Biochemist: The target is a plasmid stabilization protein from Pseudomonadota: MKYSLHPDAKQDMKEAATYYKERGGKRLAQTFFSDFERSISLLTQSPLLGASWLHNTRRLVMHHFPYSIVYKILDTKICVIAVSHNSRRPDYWKKRIQ

The binder is a nanobody, numbered sequentially along its chain, which starts as: QVQLQESGGGLVQAGGSLRLSCTTSGRTFFILGDSWFRQAPGEEREFVGAIRWALGSTYYADSVKGRFTISRDNAKNTFYLQMNSLKTEDTAVYYCAASELGDYDPDGDDADYWGQGTQVTVSS

A model of the two together, with the target as the first chain:
């Protein structure tokens, strides 16, 4: 199964990776990308692995970082709506799905 | 600005091998995917293969699987397409490309940055 990122979800990823690069250098940012890629690989194999979430989305918490992948399943692909820090307001991304 | 330039194209006999190179400049750490595409005259551009840097995962079109290999040399800002057991139907202009965040599409025909292309001609 394929996946894609909403443009604002790509920005979420860039912001998170920049934060980790500033705190722990390029290696920490690369570890964040690896954790994301591992998580999305699981979702492409088992799209229902994430729990049902707000606004008809699903949510998978990343293993090693305090971030969640918020996504929808459309036809034959995973559409990532947000990569949100677990401390943010749960539905700040809701306008992305309209 | 991200720039890509292919090299290593040419004429080769069927059954032969060729290695293409893609040299990159201006690469950001958000570029996590590198790929190869090809286009024969009168045909649509087709996906050949890709590598995602975060886990080192590789993906290939069925038509080239087992014959083509993607690799990289980060010290040289270069990635490669090793083409073995070439067939006449591999004749095309080959393009290297790069993508931010390593989106996964096994039929992939989209990328953020493109090279100019290098001709590969496989004679019988």
């Amino acid at each position: 199964m394929k996946y894609s990122l909403h443009p604002d979800a790509k920005q979420d990823m860039k912001e998170a990776a920049t934060y980790y690069k500033e705190r722990g250098g390029k290696r920490l940012a690369q570890t964040f990308f690896s954790d994301f890629e591992r998580s999305i690989s699981l979702l492409t194999q088992s799209p229902l692995l994430g729990a049902s979430w707000l606004h008809n989305t699903r949510r998978l918490v990343m293993h090693h970082f305090p971030y969640s992948i918020v996504y929808k399943i459309l036809d034959t692909k995973i559409c990532v709506i947000a990569v949100s820090h677990n401390s943010r307001r749960p539905d700040y991304w809701k306008k992305r799905i309209q | 600005q991200v720039q890509l330039q292919e090299s290593g194209g040419g004429l080769v006999q069927a059954g032969g091998s060729l290695r293409l190179s893609c040299t990159t400049s201006g690469r950001t750490f958000f570029i996590l995917g590198d790929s190869w595409f090809r286009q024969a005259p009168g045909e649509e551009r087709e996906f050949v293969g890709a590598i995602r840097w975060a886990l080192g995962s590789t993906y290939y079109a069925d038509s080239v699987k087992g014959r083509f290999t993607i690799s990289r040399d980060n010290a040289k800002n270069t990635f490669y397409l090793q083409m073995n057991s070439l067939k006449t139907e591999d004749t095309a202009v080959y393009y290297c490309a790069a993508s931010e965040l390593g989106d996964y599409d096994p039929d992939g025909d989209d990328a953020d940055y493109w090279g100019q292309g290098t001709q590969v001609t496989v004679s019988s």

Where do they meet?

Structural biologist: The site spans the target's N-terminal segment, including Lys2 and Tyr3, and a helical surface where Met13 and Phe33 lie among charged residues such as Lys10, Lys14 and Glu37. All three nanobody CDR loops reach it. Every structure here is a model, and every binding effect is computed from those models, not measured.

Biochemist: Each mutant builds on the best design so far. In CDR3, Leu101 touches target Lys10, Met13 and Phe33, while Tyr104 lies against Lys2 and pairs backbones with Tyr3. What do L101A and Y104F do?

Structural biologist: Computed binding goes down sharply, and no reliable pose emerges. Alanine probably leaves a hydrophobic gap, though losing the tyrosine hydroxyl may also matter.

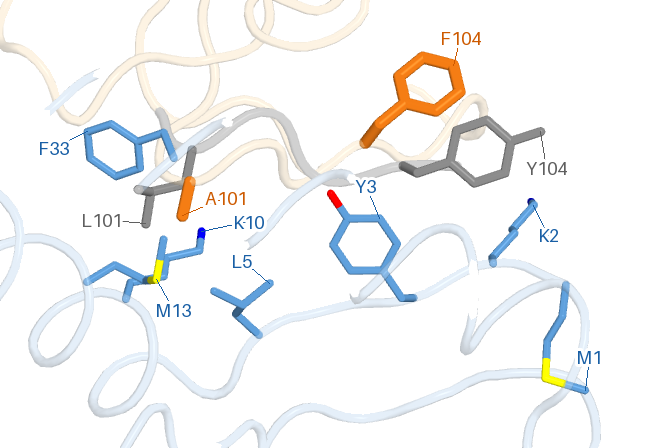
L101A and Y104F, with old side chains gray and new ones orange, near target Lys2, Tyr3, Met13 and Phe33 in blue. Throughout, dashed lines are the polar contacts of just the one model drawn; only those that persist from model to model count as bonds in the text.

Biochemist: What about L101I and Y104S at those positions, plus D105E, where the aspartate forms a salt bridge with target Lys2?

Structural biologist: The calculation disfavors that mutant. Its placement is uncertain, so I can only suggest that serine offers too little surface to replace the ring.

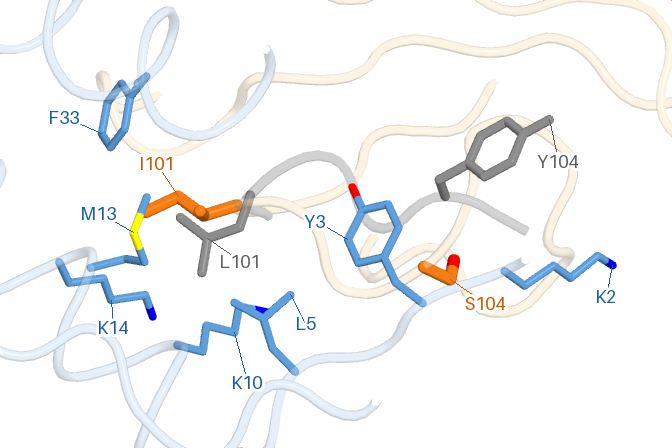
L101I and Y104S near target Lys2, Tyr3, Met13 and Phe33.

Biochemist: Trp53 in CDR2 has no consistent target contact, and Asp103 in CDR3 pairs with target Lys10. How do W53R and D103G fare?

Structural biologist: Computed binding goes up greatly, making this the best design so far. Arg53 finds no steady partner, and Gly103 only grazes target Tyr3 and Leu5. Elsewhere, binder Asp110 takes over target Lys10, while binder Phe29 and Phe30 gain target Lys26 and Phe33, respectively. Some contacts disappear, including binder Glu100's salt bridge to target Lys14. Glycine may let the loop settle differently, but neither mutation is tested alone.

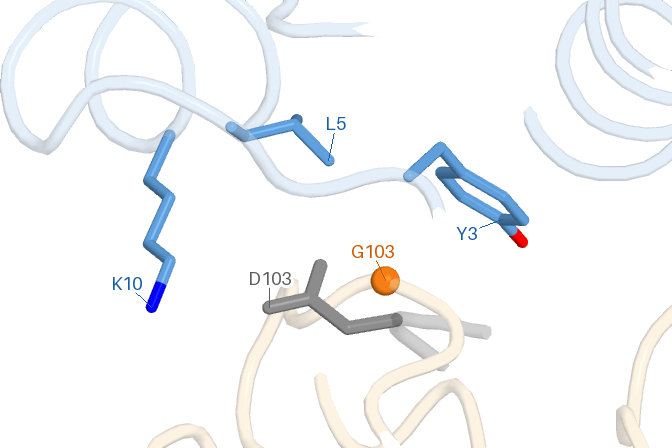
D103G beside target Tyr3, Leu5 and Lys10.

Biochemist: In that design, Phe30 in CDR1 touches target Lys14 and Phe33, and Leu55 in CDR2 touches target Ser34, Glu37 and Arg38. Suppose F30T and L55H accompany D110L, at the new salt bridge?

Structural biologist: That is strongly disfavored by the calculation, with no dependable pose. Leucine cannot keep the charge pair, and the two polar replacements may weaken packing.

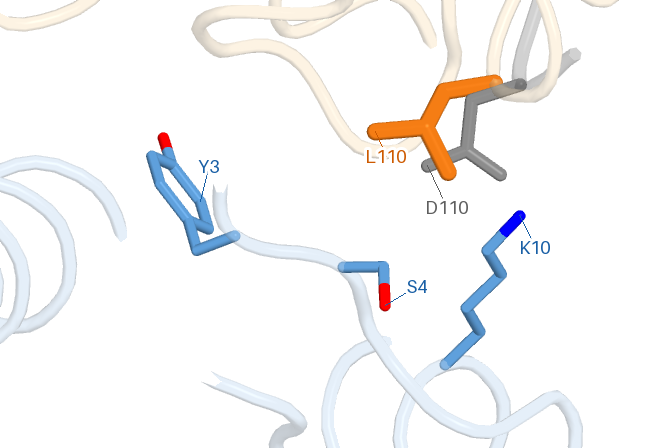
D110L, laid onto the earlier design's pose, near target Tyr3, Ser4 and Lys10.

Biochemist: And F30W at that same CDR1 position, with Y104D, where the tyrosine now contacts target Met1, Lys2 and Tyr3?

Structural biologist: Computed binding goes down. Trp30 adds target Ala17 and Thr18 to its contacts, and Asp104 keeps the backbone pairing but loses target Met1. Binder Arg52 also loses its hydrogen bond to target Tyr3 and its salt bridge to Glu37. Those losses may outweigh the larger ring's extra reach.

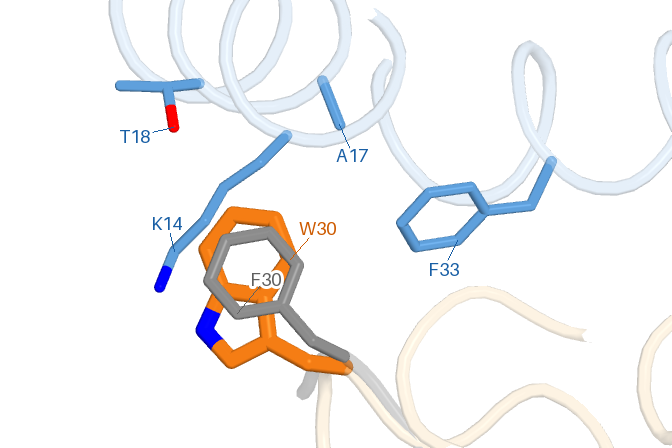
F30W among target Lys14, Ala17, Thr18 and Phe33.

Biochemist: Binder Leu101 currently rests on target Lys10, Lys14 and Phe33. What if L101I comes with G103D and Y104W, both beside target Tyr3?

Structural biologist: The calculation heavily disfavors the combination and cannot place it reliably. Losing glycine's flexibility next to a bulkier ring might strain CDR3.

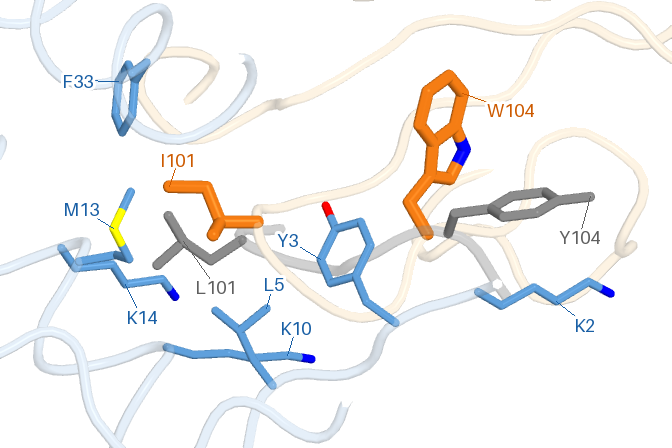
L101I and Y104W near target Lys2, Tyr3, Lys10 and Phe33.

Biochemist: Phe29 in CDR1 contacts target Lys21, Lys26, Ala29 and Phe33. How does F29L do alongside Y104W?

Structural biologist: Computed binding falls steeply, again without a trustworthy pose. Tryptophan at 104 is shared with the previous mutant, which makes it a suspect without isolating it.

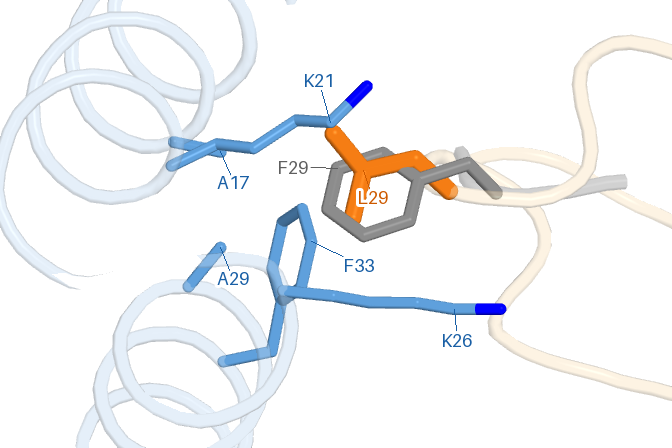
F29L near target Lys21, Lys26, Ala29 and Phe33.

Biochemist: In CDR3, Glu100 only brushes target Lys10, and Pro106 sits against target Lys2. What happens with E100Q and P106Y?

Structural biologist: There is a large drop in computed binding. Gln100 skims target Lys10 and Lys14, and Tyr106 still meets Lys2, but binder Asp107 loses its salt bridge to that lysine. Weaker attraction to this lysine-rich surface is plausible, although these modest changes hardly explain the size of the drop.

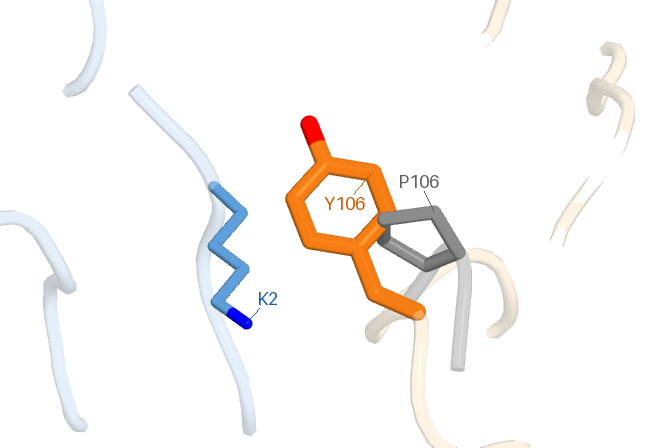
P106Y beside target Lys2.

Biochemist: Ala54 in CDR2 touches target Phe33 and Glu37. What if A54P joins F29L and L101I, whose original side chains also meet Phe33?

Structural biologist: This mutant is favored by the calculation and becomes the best design so far. Leu29 keeps only target Lys21, Pro54 lies against target Phe33 and Ser34, and Ile101 adds target Met13. Binder Glu100 regains its salt bridge to target Lys14, and binder Asp105 gains one to Lys77, while binder Asp110 and Phe30 release target Lys10 and Phe33, respectively. Proline may stiffen CDR2, and isoleucine may fit the hydrophobic patch well, but the credit is shared. Both F29L and L101I appear earlier in disfavored mutants, so a poor combination need not rule out its parts.

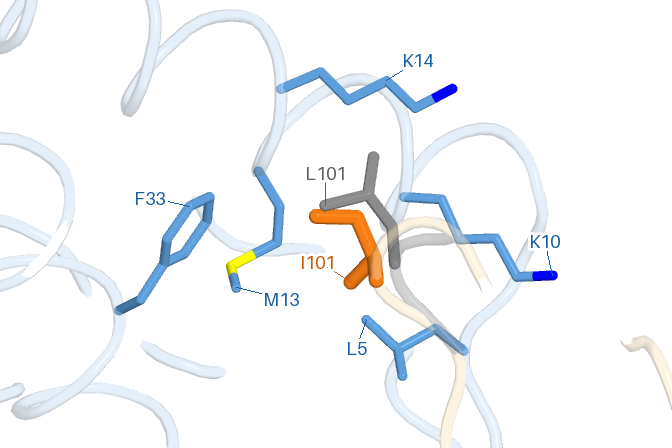
L101I among target Lys10, Met13, Lys14 and Phe33.

Biochemist: From there, what do L29M and I101E do to the contacts with target Lys21 and that patch?

Structural biologist: Computed binding goes far down, and the nanobody adopts a different pose. Met29 meets target Lys14 and Phe33, while Glu101 pairs with target Lys77. A carboxylate probably suits the nonpolar patch poorly, even with lysines nearby.

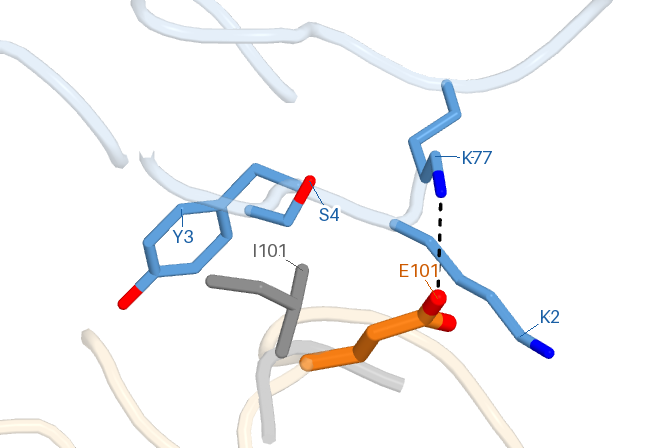
I101E, with the old binder laid onto the new pose, near target Lys2, Tyr3, Ser4 and Lys77.

Biochemist: Binder Leu29 rests on target Lys21, Phe30 on Lys14, and Leu55 on the helix around Glu37. How about L29Q, F30Y and L55D?

Structural biologist: They are strongly disfavored by the calculation, leaving no clear arrangement. All three add polarity at packing positions, and Asp55 could repel target Glu37.

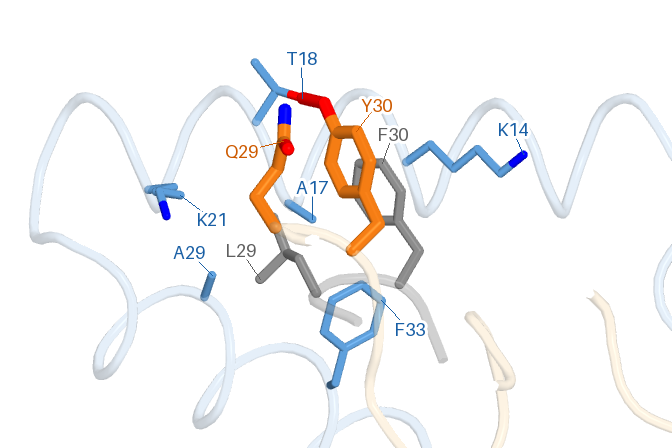
F30Y and L29Q near target Lys14, Thr18, Lys21 and Phe33.

Biochemist: Gly102 in CDR3 lightly touches target Tyr3, Leu5 and Lys10. What comes of G102Y with F30L, at the contact with target Lys14?

Structural biologist: Computed binding drops a long way, and the pose is unresolved. There may be no room for tyrosine at 102, and leucine may cover the lysine less well.

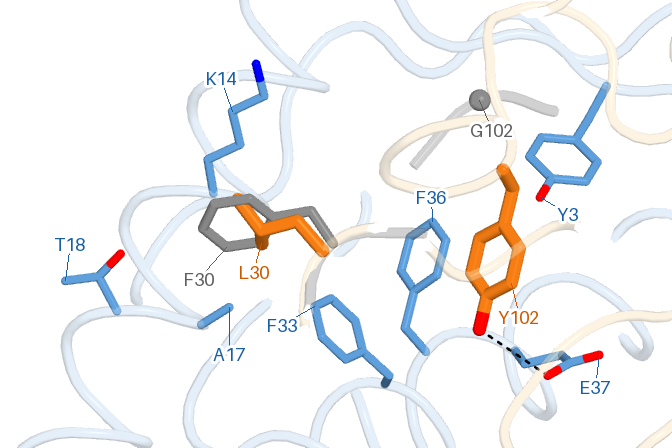
G102Y and F30L near target Tyr3, Lys14, Phe33 and Glu37.

Biochemist: Leu32 in CDR1 contacts target Phe33, and binder Asp107 pairs with target Lys2. What about L32Y and D107S?

Structural biologist: The calculation disfavors them by a wide margin and offers no convincing pose. Tyrosine might crowd target Phe33, while serine gives up the charge pair.

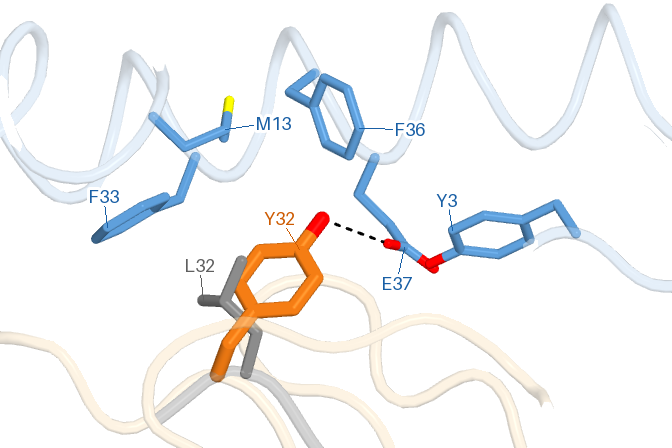
L32Y near target Tyr3, Met13, Phe33 and Phe36.

Biochemist: Now take F30H, R52G and D110A. Binder Phe30 meets target Lys14, Arg52 bonds to target Tyr3 and Glu37, and Asp110 has no steady partner.

Structural biologist: Computed binding goes down markedly, with no secure placement. Removing arginine's polar links is a likely cause, though the other mutations may contribute.

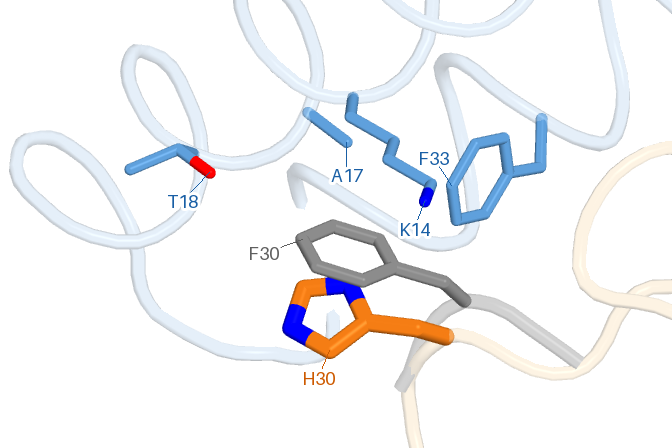
F30H, laid onto the earlier design's pose, near target Lys14, Ala17, Thr18 and Phe33.

Biochemist: And E100D, G102R and D110S, changing the partner of target Lys14, the glycine near target Lys10, and that unpaired aspartate?

Structural biologist: This mutant is heavily disfavored by the calculation, and its contacts cannot be assigned. The shorter acid may not reach its lysine, and arginine brings bulk and positive charge toward an already positive surface.

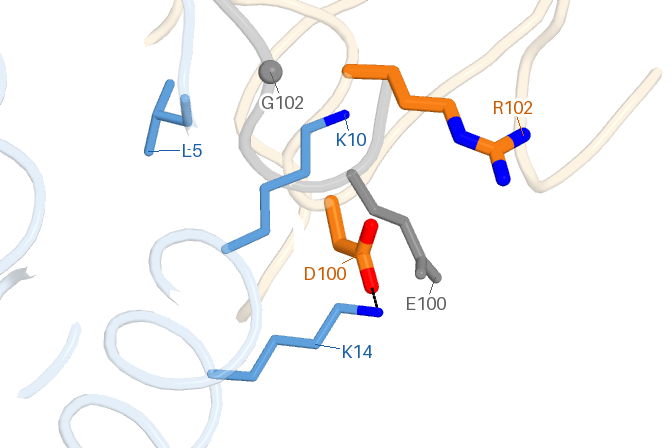
G102R and E100D near target Leu5, Lys10 and Lys14.

Biochemist: Binder Leu29 touches target Lys21, Gly103 grazes Tyr3 and Leu5, and Tyr104 lies along Lys2 and Tyr3. What do L29F, G103D and Y104W give?

Structural biologist: A steep fall in computed binding, without a settled pose. Two mutations restore starting residues, so suspicion returns to tryptophan, although undoing Gly103 could also be costly.

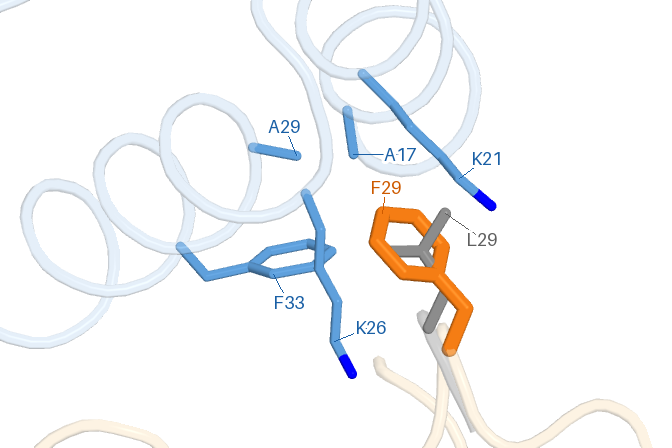
L29F near target Lys21, Lys26, Ala29 and Phe33.

Biochemist: Which design is best overall?

Structural biologist: The one carrying W53R and D103G, followed by F29L, A54P and L101I. Its computed binding is far above the start's, and its interface is confidently predicted: QVQLQESGGGLVQAGGSLRLSCTTSGRTLFILGDSWFRQAPGEEREFVGAIRRPLGSTYYADSVKGRFTISRDNAKNTFYLQMNSLKTEDTAVYYCAASEIGGYDPDGDDADYWGQGTQVTVSS

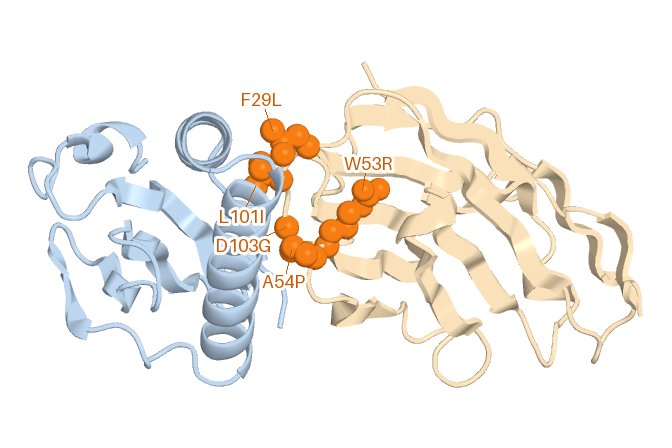
The final complex, with the target pale blue, the binder pale orange, and the F29L, W53R, A54P, L101I and D103G side chains as orange spheres.

Biochemist: So what does this target want from a binder?

Structural biologist: The predictions favor a nonpolar center bordered by charge pairs. Binder Ile101, Leu32 and Pro54 gather around target Phe33, while binder Leu29, Phe30 and Leu55 lay hydrophobic side chains along the helices. Acidic binder residues Glu100, Asp105 and Asp107 meet target Lys14, Lys77 and Lys2, respectively, and binder Arg52 answers target Glu37. In CDR3, the favored design has glycines at 102 and 103, then Tyr104 pairing its backbone with target Tyr3.

The predictions argue against alanine or glutamate at binder position 101, bulky residues at 102, tryptophan at 104, polar replacements at the packing positions, and removal of those charge pairs. Because every mutant combines mutations, each single-position preference remains an inference.